# Reading the interface between a minibinder and a bacterial acetyltransferase

The surface this binder covers is a patchwork of helices and loops on an acetyltransferase from Gammaproteobacteria, with aromatic side chains set among charged ones. The 88-residue minibinder meets it with four strands and their loops.

Target: MTGLTRENPTTIAYVVKCYLSNAISTLELQTWAADVAGSGAAHPDYLLDLTTFDAPRFHVYEALGFSPSRTFSAEENDAIYGIAYLRDREVYESVDKARALQALRQNPSVRT

Starting binder: MGIKVFSVEPFNEDIGEADIYIEYKGKEYLVRLRLRPGDEYAKVLIFNAENPNNPIERNFGFRASEVRRLSPELVERILEKVEAVLAQ

All structures and outcomes here are computed, with each verdict resting on a predicted complex and no laboratory measurement. Each trial makes substitutions in the incumbent, the best binder so far, and is compared with it.

## Trial 1: L45I+P52F

Q: Binder L45, on strand 4, grazes target E93. Loop residue P52 rests against target E90, V91 and Y92 and shares a backbone hydrogen bond with E93. What does L45I+P52F do?

A: The variant is predicted to bind more tightly and becomes the incumbent. I45 still grazes E93. F52 loses the hydrogen bond but keeps the packing and reaches target N22, while binder I15 gains target F72. The broader ring may help, though neither substitution is tested alone.

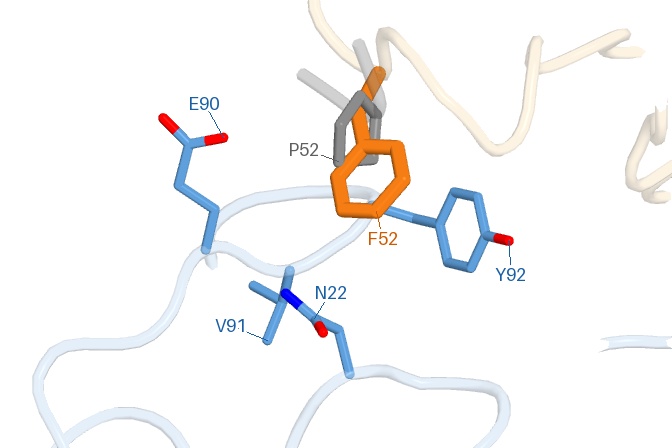
P52F beside target N22, E90, V91 and Y92, with the old side chain gray, the new one orange and target residues blue. Here and below, any dashes link polar atoms that lie close in one sampled model; only those that persist from model to model count as bonds in the text.

## Trial 2: F6Y+D14Y+I22T+Y29F

Q: Binder F6, on strand 1, lies against target F58, H59, Y61 and E62, its backbone bonded to S67. Loop residue D14 contacts target S73 and hydrogen-bonds to A74's backbone. Binder I22 and Y29 skim target F58. How does F6Y+D14Y+I22T+Y29F fare?

A: The modelled interaction gets stronger, and all four substitutions carry forward. Y6 adds a hydrogen bond to H59, Y14 moves onto target T71, and T22 and F29 remain peripheral. Binder I15 loses target F72, and binder R32 approaches the like-charged target K17. Either new tyrosine could contribute, but credit cannot be assigned.

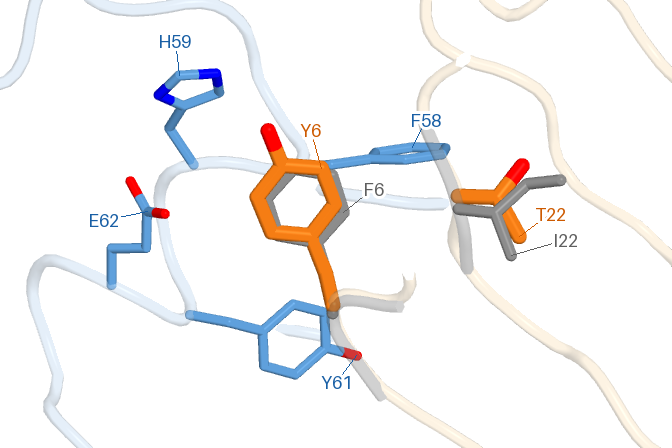
F6Y and I22T with target F58, H59, Y61 and E62.

## Trial 3: P10H

Q: Binder P10 sits in a loop, just brushing target S69. What follows from P10H?

A: Predicted binding weakens, so P10 stays. H10 only brushes target T71. Despite new contacts elsewhere, binder N12, Y14 and I15 lose target F72, T71 and N77, respectively. Proline's rigidity probably helps position this loop.

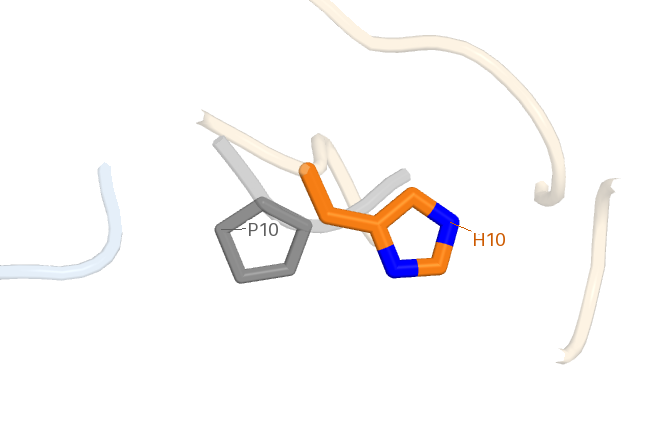
P10H, with the old binder laid onto the new pose and no target residue near enough to draw.

## Trial 4: Y6R+E9F

Q: Binder Y6 covers the target's F58–E62 patch, and loop residue E9 forms a salt bridge with target K17. What happens with Y6R+E9F?

A: The variant is predicted to bind far more weakly and is dropped. Its placement is too uncertain to read contacts from. Losing the ring, the charge pair or both could be responsible.

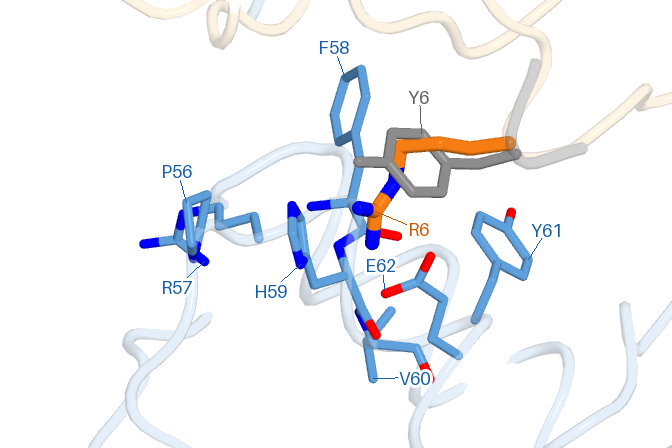
Y6R laid onto the earlier design's pose, beside target P56 through E62.

## Trial 5: P10A+E28S+F47L+A49V

Q: Binder P10 brushes target S69. E28, on strand 3, meets target P56 and F58 and hydrogen-bonds to the R57 and F58 backbone. Binder F47 lies against target Y92 and E93, and A49 against F58. What comes of P10A+E28S+F47L+A49V?

A: The modelled interaction gets much weaker, and the incumbent stands. A10 has no lasting contact, S28 and V49 touch only F58, and L47 keeps only Y92. Binder N53 gains a hydrogen bond to target E90, but the shortened reach at 28 and 47 may cost more.

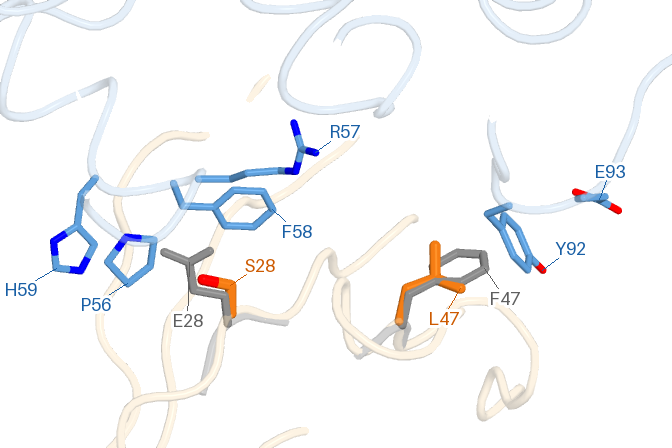
E28S and F47L with target P56, R57, F58, H59, Y92 and E93.

## Trial 6: S7E+R32M

Q: Binder S7, on strand 1, nestles against target Y61. R32, on strand 3, pairs with target E93 while lying near K17. What is the effect of S7E+R32M?

A: Far weaker binding is predicted, with no reliable docking, and both are discarded. Glutamate may fit poorly against Y61, and methionine cannot form the salt bridge.

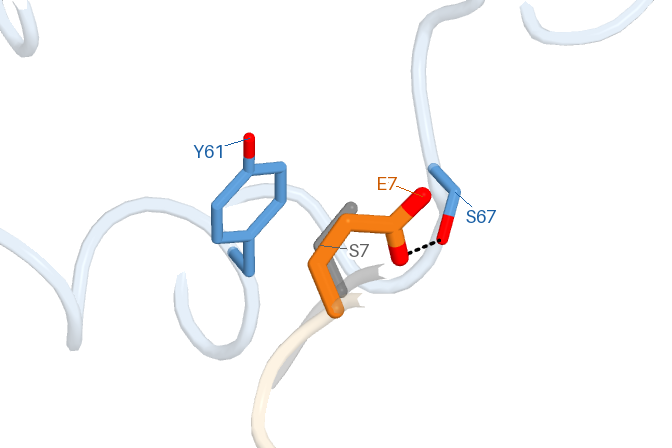
S7E beside target Y61 and S67.

## Trial 7: K4R+T22I+F29V+F52I

Q: Binder K4, on strand 1, forms a salt bridge with target E62. Binder T22 and F29 skim target F58, and F52 spans target N22 and E90–Y92. Where does K4R+T22I+F29V+F52I lead?

A: This set is predicted to bind much more weakly and is rejected. R4 keeps the bridge, and I22 and V29 stay marginal, but I52 misses N22. Binder R32 swaps its E93 salt bridge for hydrogen bonds, and binder Y21 loses its bond to target K17. Reduced coverage at 52 is one possible cause.

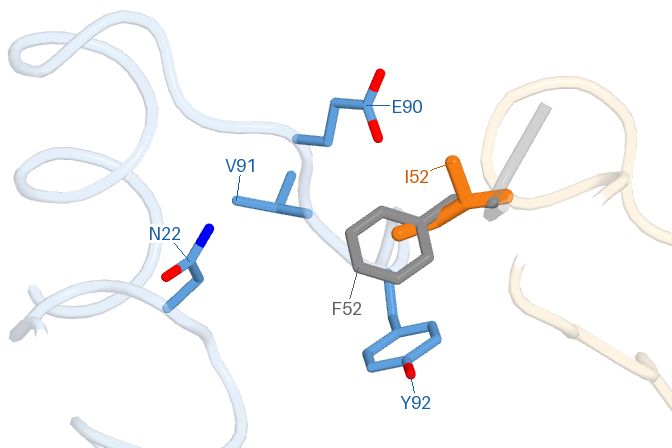
F52I with target N22, E90, V91 and Y92.

## Trial 8: Y6R+T22R

Q: Binder Y6 lies against target F58, H59, Y61 and E62, whereas T22, on strand 2, hardly reaches F58. What does Y6R+T22R bring?

A: The modelled interaction weakens sharply, leaving no dependable pose and the incumbent unchanged. Y6R recurs from trial 4, suggesting that a flexible cation poorly replaces the ring, although it is never tested alone.

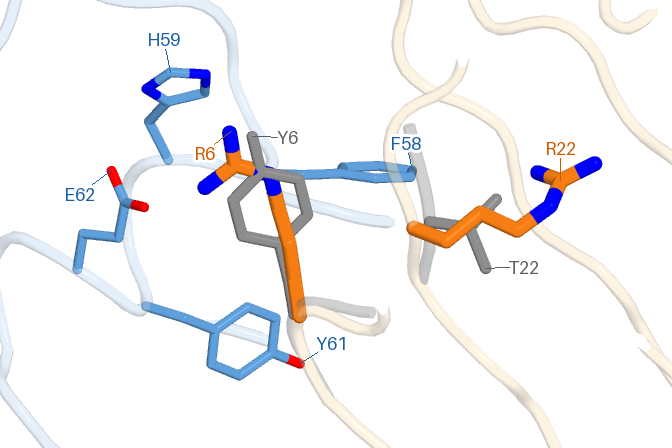
Y6R and T22R laid onto the earlier design's pose, with target F58, H59, Y61 and E62.

## Trial 9: R34Y

Q: Binder R34, on strand 3, forms a salt bridge with target E93. How does R34Y compare?

A: It is predicted to bind more weakly, so R34 remains. Y34 finds no stable partner, and binder Y21 loses its hydrogen bond to target K17. The acidic E93 apparently favors a positive neighbor here.

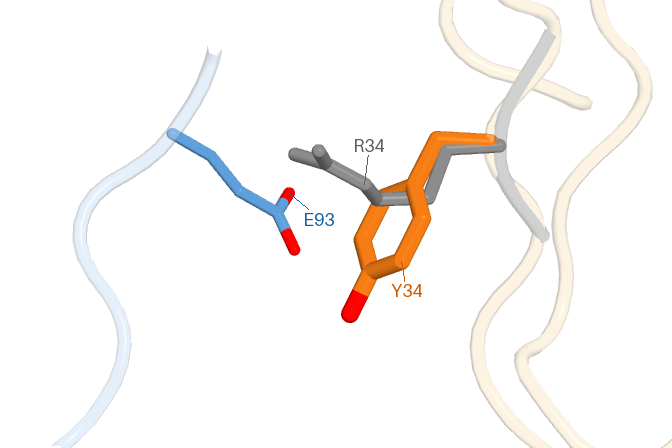
R34Y beside target E93.

## Trial 10: S7W+L30W

Q: Binder S7 touches target Y61, and L30, on strand 3, touches target Y92. What results from S7W+L30W?

A: Predicted binding is far weaker, and neither is kept. W7 adds target L20, and W30 trades Y92 for target S21. Binder K4 and Y6 both lose target E62, and Y6 loses its backbone bond to S67. The bulky rings plausibly push strand 1 out of place.

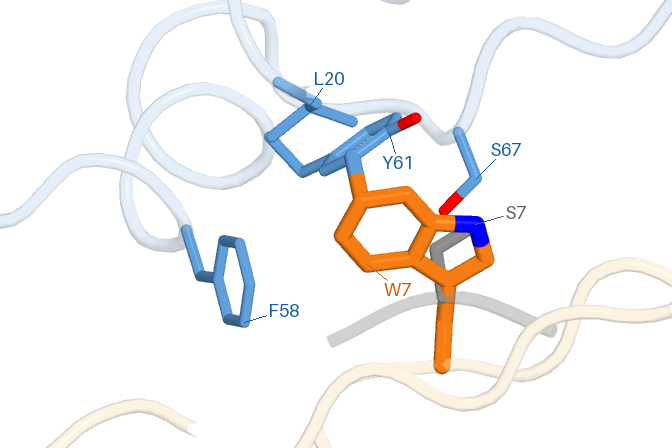
S7W with target L20, F58, Y61 and S67.

## Trial 11: D19W+F47V

Q: Binder D19, on strand 2, pairs with target K17, while F47, on strand 4, covers target Y92 and E93. What does D19W+F47V change?

A: The modelled interaction gets much weaker, so the incumbent holds. W19 and V47 each contact only Y92. Binder Y21 also loses K17, and Y14 leaves target T71. The added ring seemingly cannot repay the lost charge pair and packing.

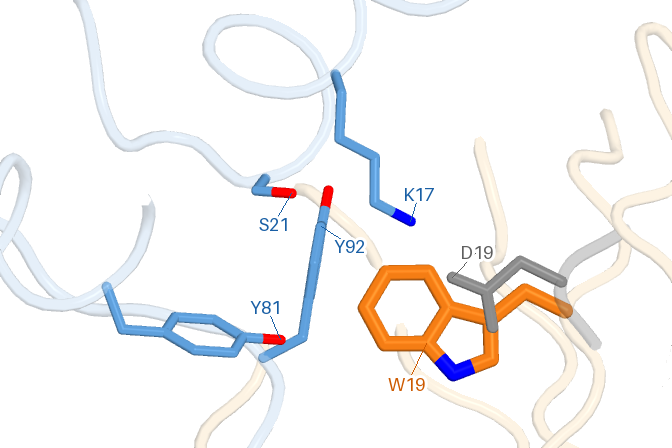
D19W with target K17, S21, Y81 and Y92.

## Trial 12: N12S+Y14M+Y21H+E28S

Q: Binder N12 hydrogen-bonds to target F72's backbone, and Y14 rests on target T71. Binder Y21 bonds to target K17 amid L20, F58 and Y61, while E28 grips the target's P56–F58 stretch. How does N12S+Y14M+Y21H+E28S turn out?

A: The variant is predicted to bind far more weakly and is set aside. No trustworthy arrangement emerges. Several attachment points change together, so none can be singled out.

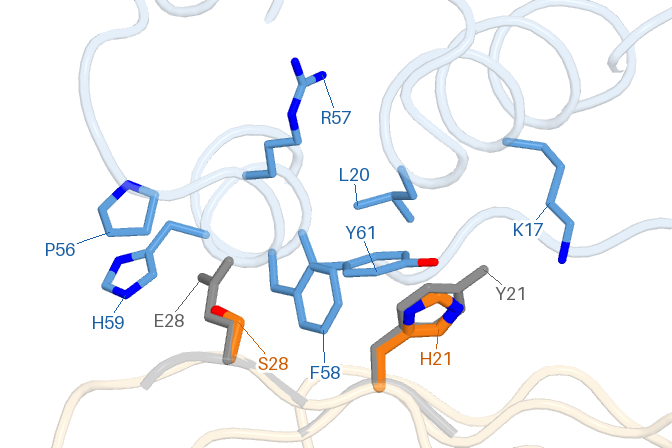
E28S and Y21H laid onto the earlier design's pose, with target K17, L20, P56–H59 and Y61.

## Trial 13: Y14T+R34A

Q: Binder Y14 leans on target T71, and R34 pairs with target E93. What about Y14T+R34A?

A: A large drop in binding is predicted, and both are discarded. T14 shifts to target A74, A34 makes no persistent contact, and binder R32 loses its own bridge to E93. Leaving that glutamate without either salt bridge probably contributes.

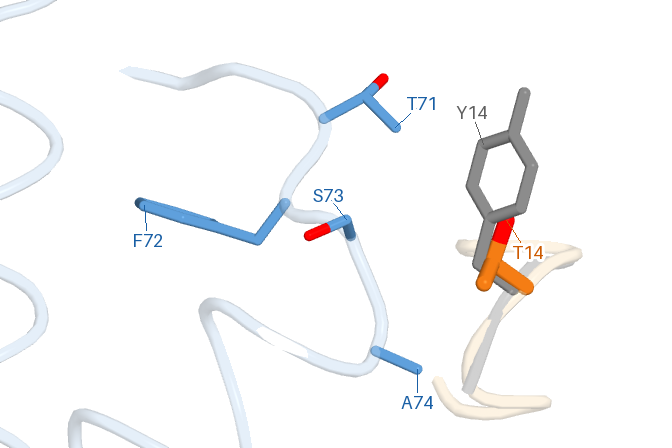
Y14T with target T71, F72, S73 and A74.

## Trial 14: Y6K+E9W+E28D+A49M

Q: Binder Y6, E28 and A49 all touch target F58, and binder E9 pairs with target K17. What is the result of Y6K+E9W+E28D+A49M?

A: The modelled interaction is far weaker, the docking is unresolved, and the incumbent stays. The set removes a ring and a charge pair while reshaping the side chains around F58, any of which could matter.

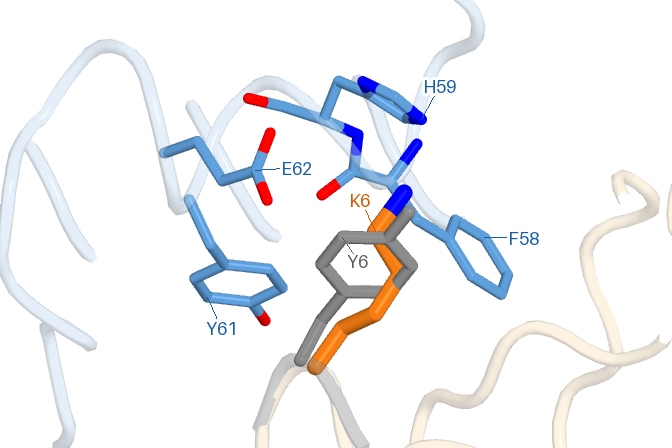
Y6K laid onto the earlier design's pose, with target F58, H59, Y61 and E62.

## Trial 15: Y6F+F29Y

Q: Binder Y6 hydrogen-bonds to target H59 within the F58–E62 patch, and F29 skims target F58. What happens when Y6F+F29Y restores the starting residues?

A: Predicted binding is essentially unchanged, and the incumbent is retained. F6 loses the H59 bond but keeps the packing and the backbone bond to target S67. Y29 stays peripheral. The ring seems to matter more than its hydroxyl, which points to D14Y or I22T for the gain in trial 2.

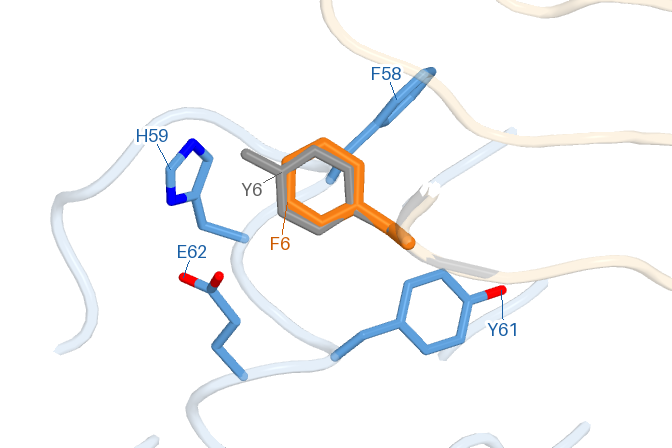
Y6F with target F58, H59, Y61 and E62.

## Trial 16: N12A

Q: Binder loop residue N12 hydrogen-bonds to the backbone of target F72. What does N12A do?

A: It is predicted to bind much more weakly, so N12 stays. A12 holds no regular contact, binder Y14 slides from target T71 to A74, and I15 loses target N77, though binder E28 gains bonds to target H59. The asparagine's amide likely anchors this loop, which a methyl group cannot do.

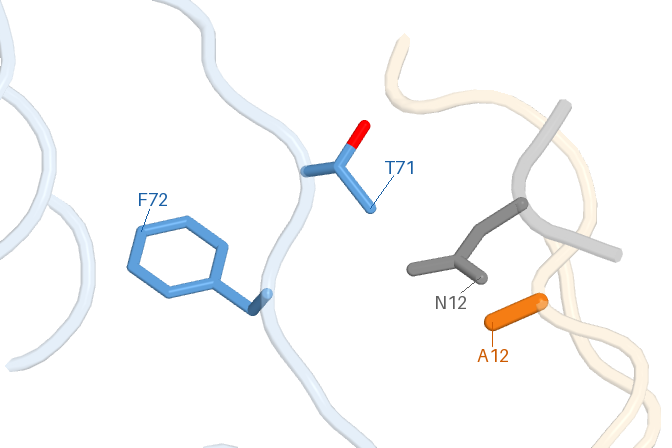
N12A with target T71 and F72.

## Trial 17: Y6W+N12S

Q: Binder Y6 covers the target's F58–E62 patch and bonds to H59 and S67, while N12 holds target F72's backbone. How does Y6W+N12S fare?

A: The modelled interaction weakens greatly, and neither is adopted. W6 keeps the packing without either hydrogen bond, S12 only grazes F72, and binder K4 loses target E62. Serine may be too short and tryptophan too large, though losing N12 could suffice.

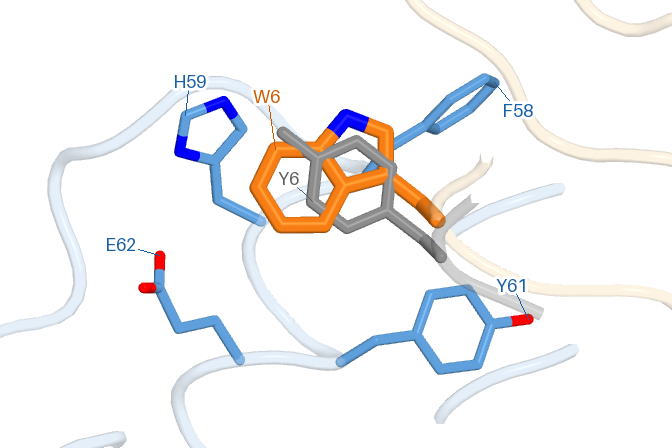
Y6W with target F58, H59, Y61 and E62.

## Trial 18: Y14W+E23R

Q: Binder Y14 rests on target T71, and E23, on strand 2, hydrogen-bonds to target H59. What follows from Y14W+E23R?

A: Much weaker binding is predicted, and the incumbent remains. R23 keeps the H59 bond and adds a salt bridge to target E62, while W14 only brushes target T71, F72 and A74. Looser loop packing may contribute, but the contacts do not explain so large a loss.

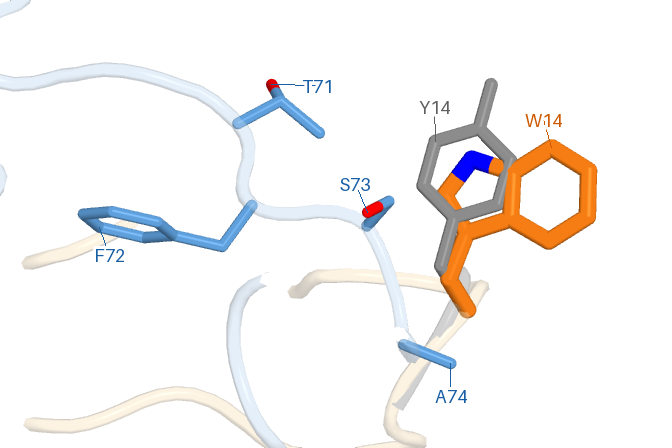
Y14W with target T71, F72, S73 and A74.

## Trial 19: N53S

Q: Binder loop residue N53 lightly touches target E90. What is the effect of N53S?

A: The variant is predicted to bind more tightly and becomes the incumbent. S53 has no consistent target contact, and binder R32 no longer lies near target K17. Eased repulsion might help, but no new contact explains the gain.

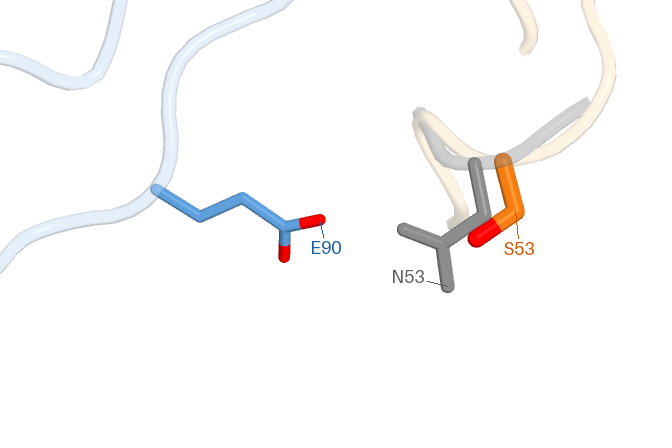
N53S beside target E90.

## The resulting design

The best design combines L45I+P52F, F6Y+D14Y+I22T+Y29F and N53S. It is predicted to bind far more tightly than the starting binder, with a confidently modelled interface.

Final binder: MGIKVYSVEPFNEYIGEADIYTEYKGKEFLVRLRLRPGDEYAKVIIFNAENFSNPIERNFGFRASEVRRLSPELVERILEKVEAVLAQ

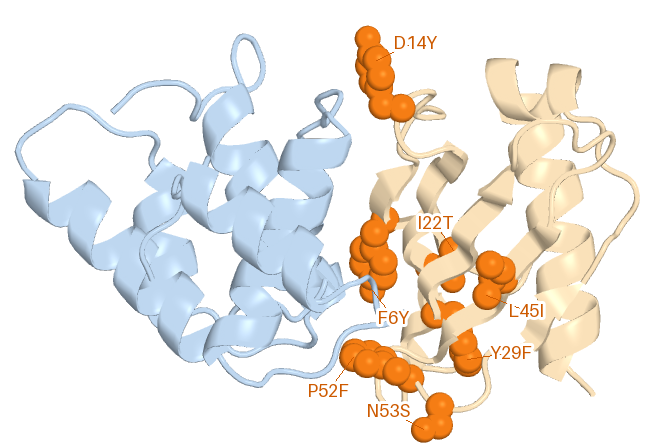
The whole final complex, with the target pale blue, the binder pale orange and side chains that differ from the start as orange spheres.

## What this target wants from a binder

Around target F58–E62, the predictions favor tyrosine or phenylalanine at binder position 6, supported by Y21, a small residue at 7 and glutamate at 28. Along target T71–N77, they favor asparagine at binder 12 for its hydrogen bond, proline at 10 and probably tyrosine at 14. Near target Y92, binder L30, F47 and F52 supply hydrophobic cover, with serine preferred to asparagine at 53.

The favored designs also match charges: binder E9 and D19 face target K17, K4 faces target E62, and R32 and R34 face target E93. Single substitutions support P10, N12, R34 and S53 directly, while the other preferences are inferred from combined changes and contacts.

The predictions discourage a positive charge at binder position 6, removing salt bridges, and shortening side chains that reach the target's backbone. Every variant that introduces tryptophan is also predicted to bind far more weakly, though always alongside other substitutions.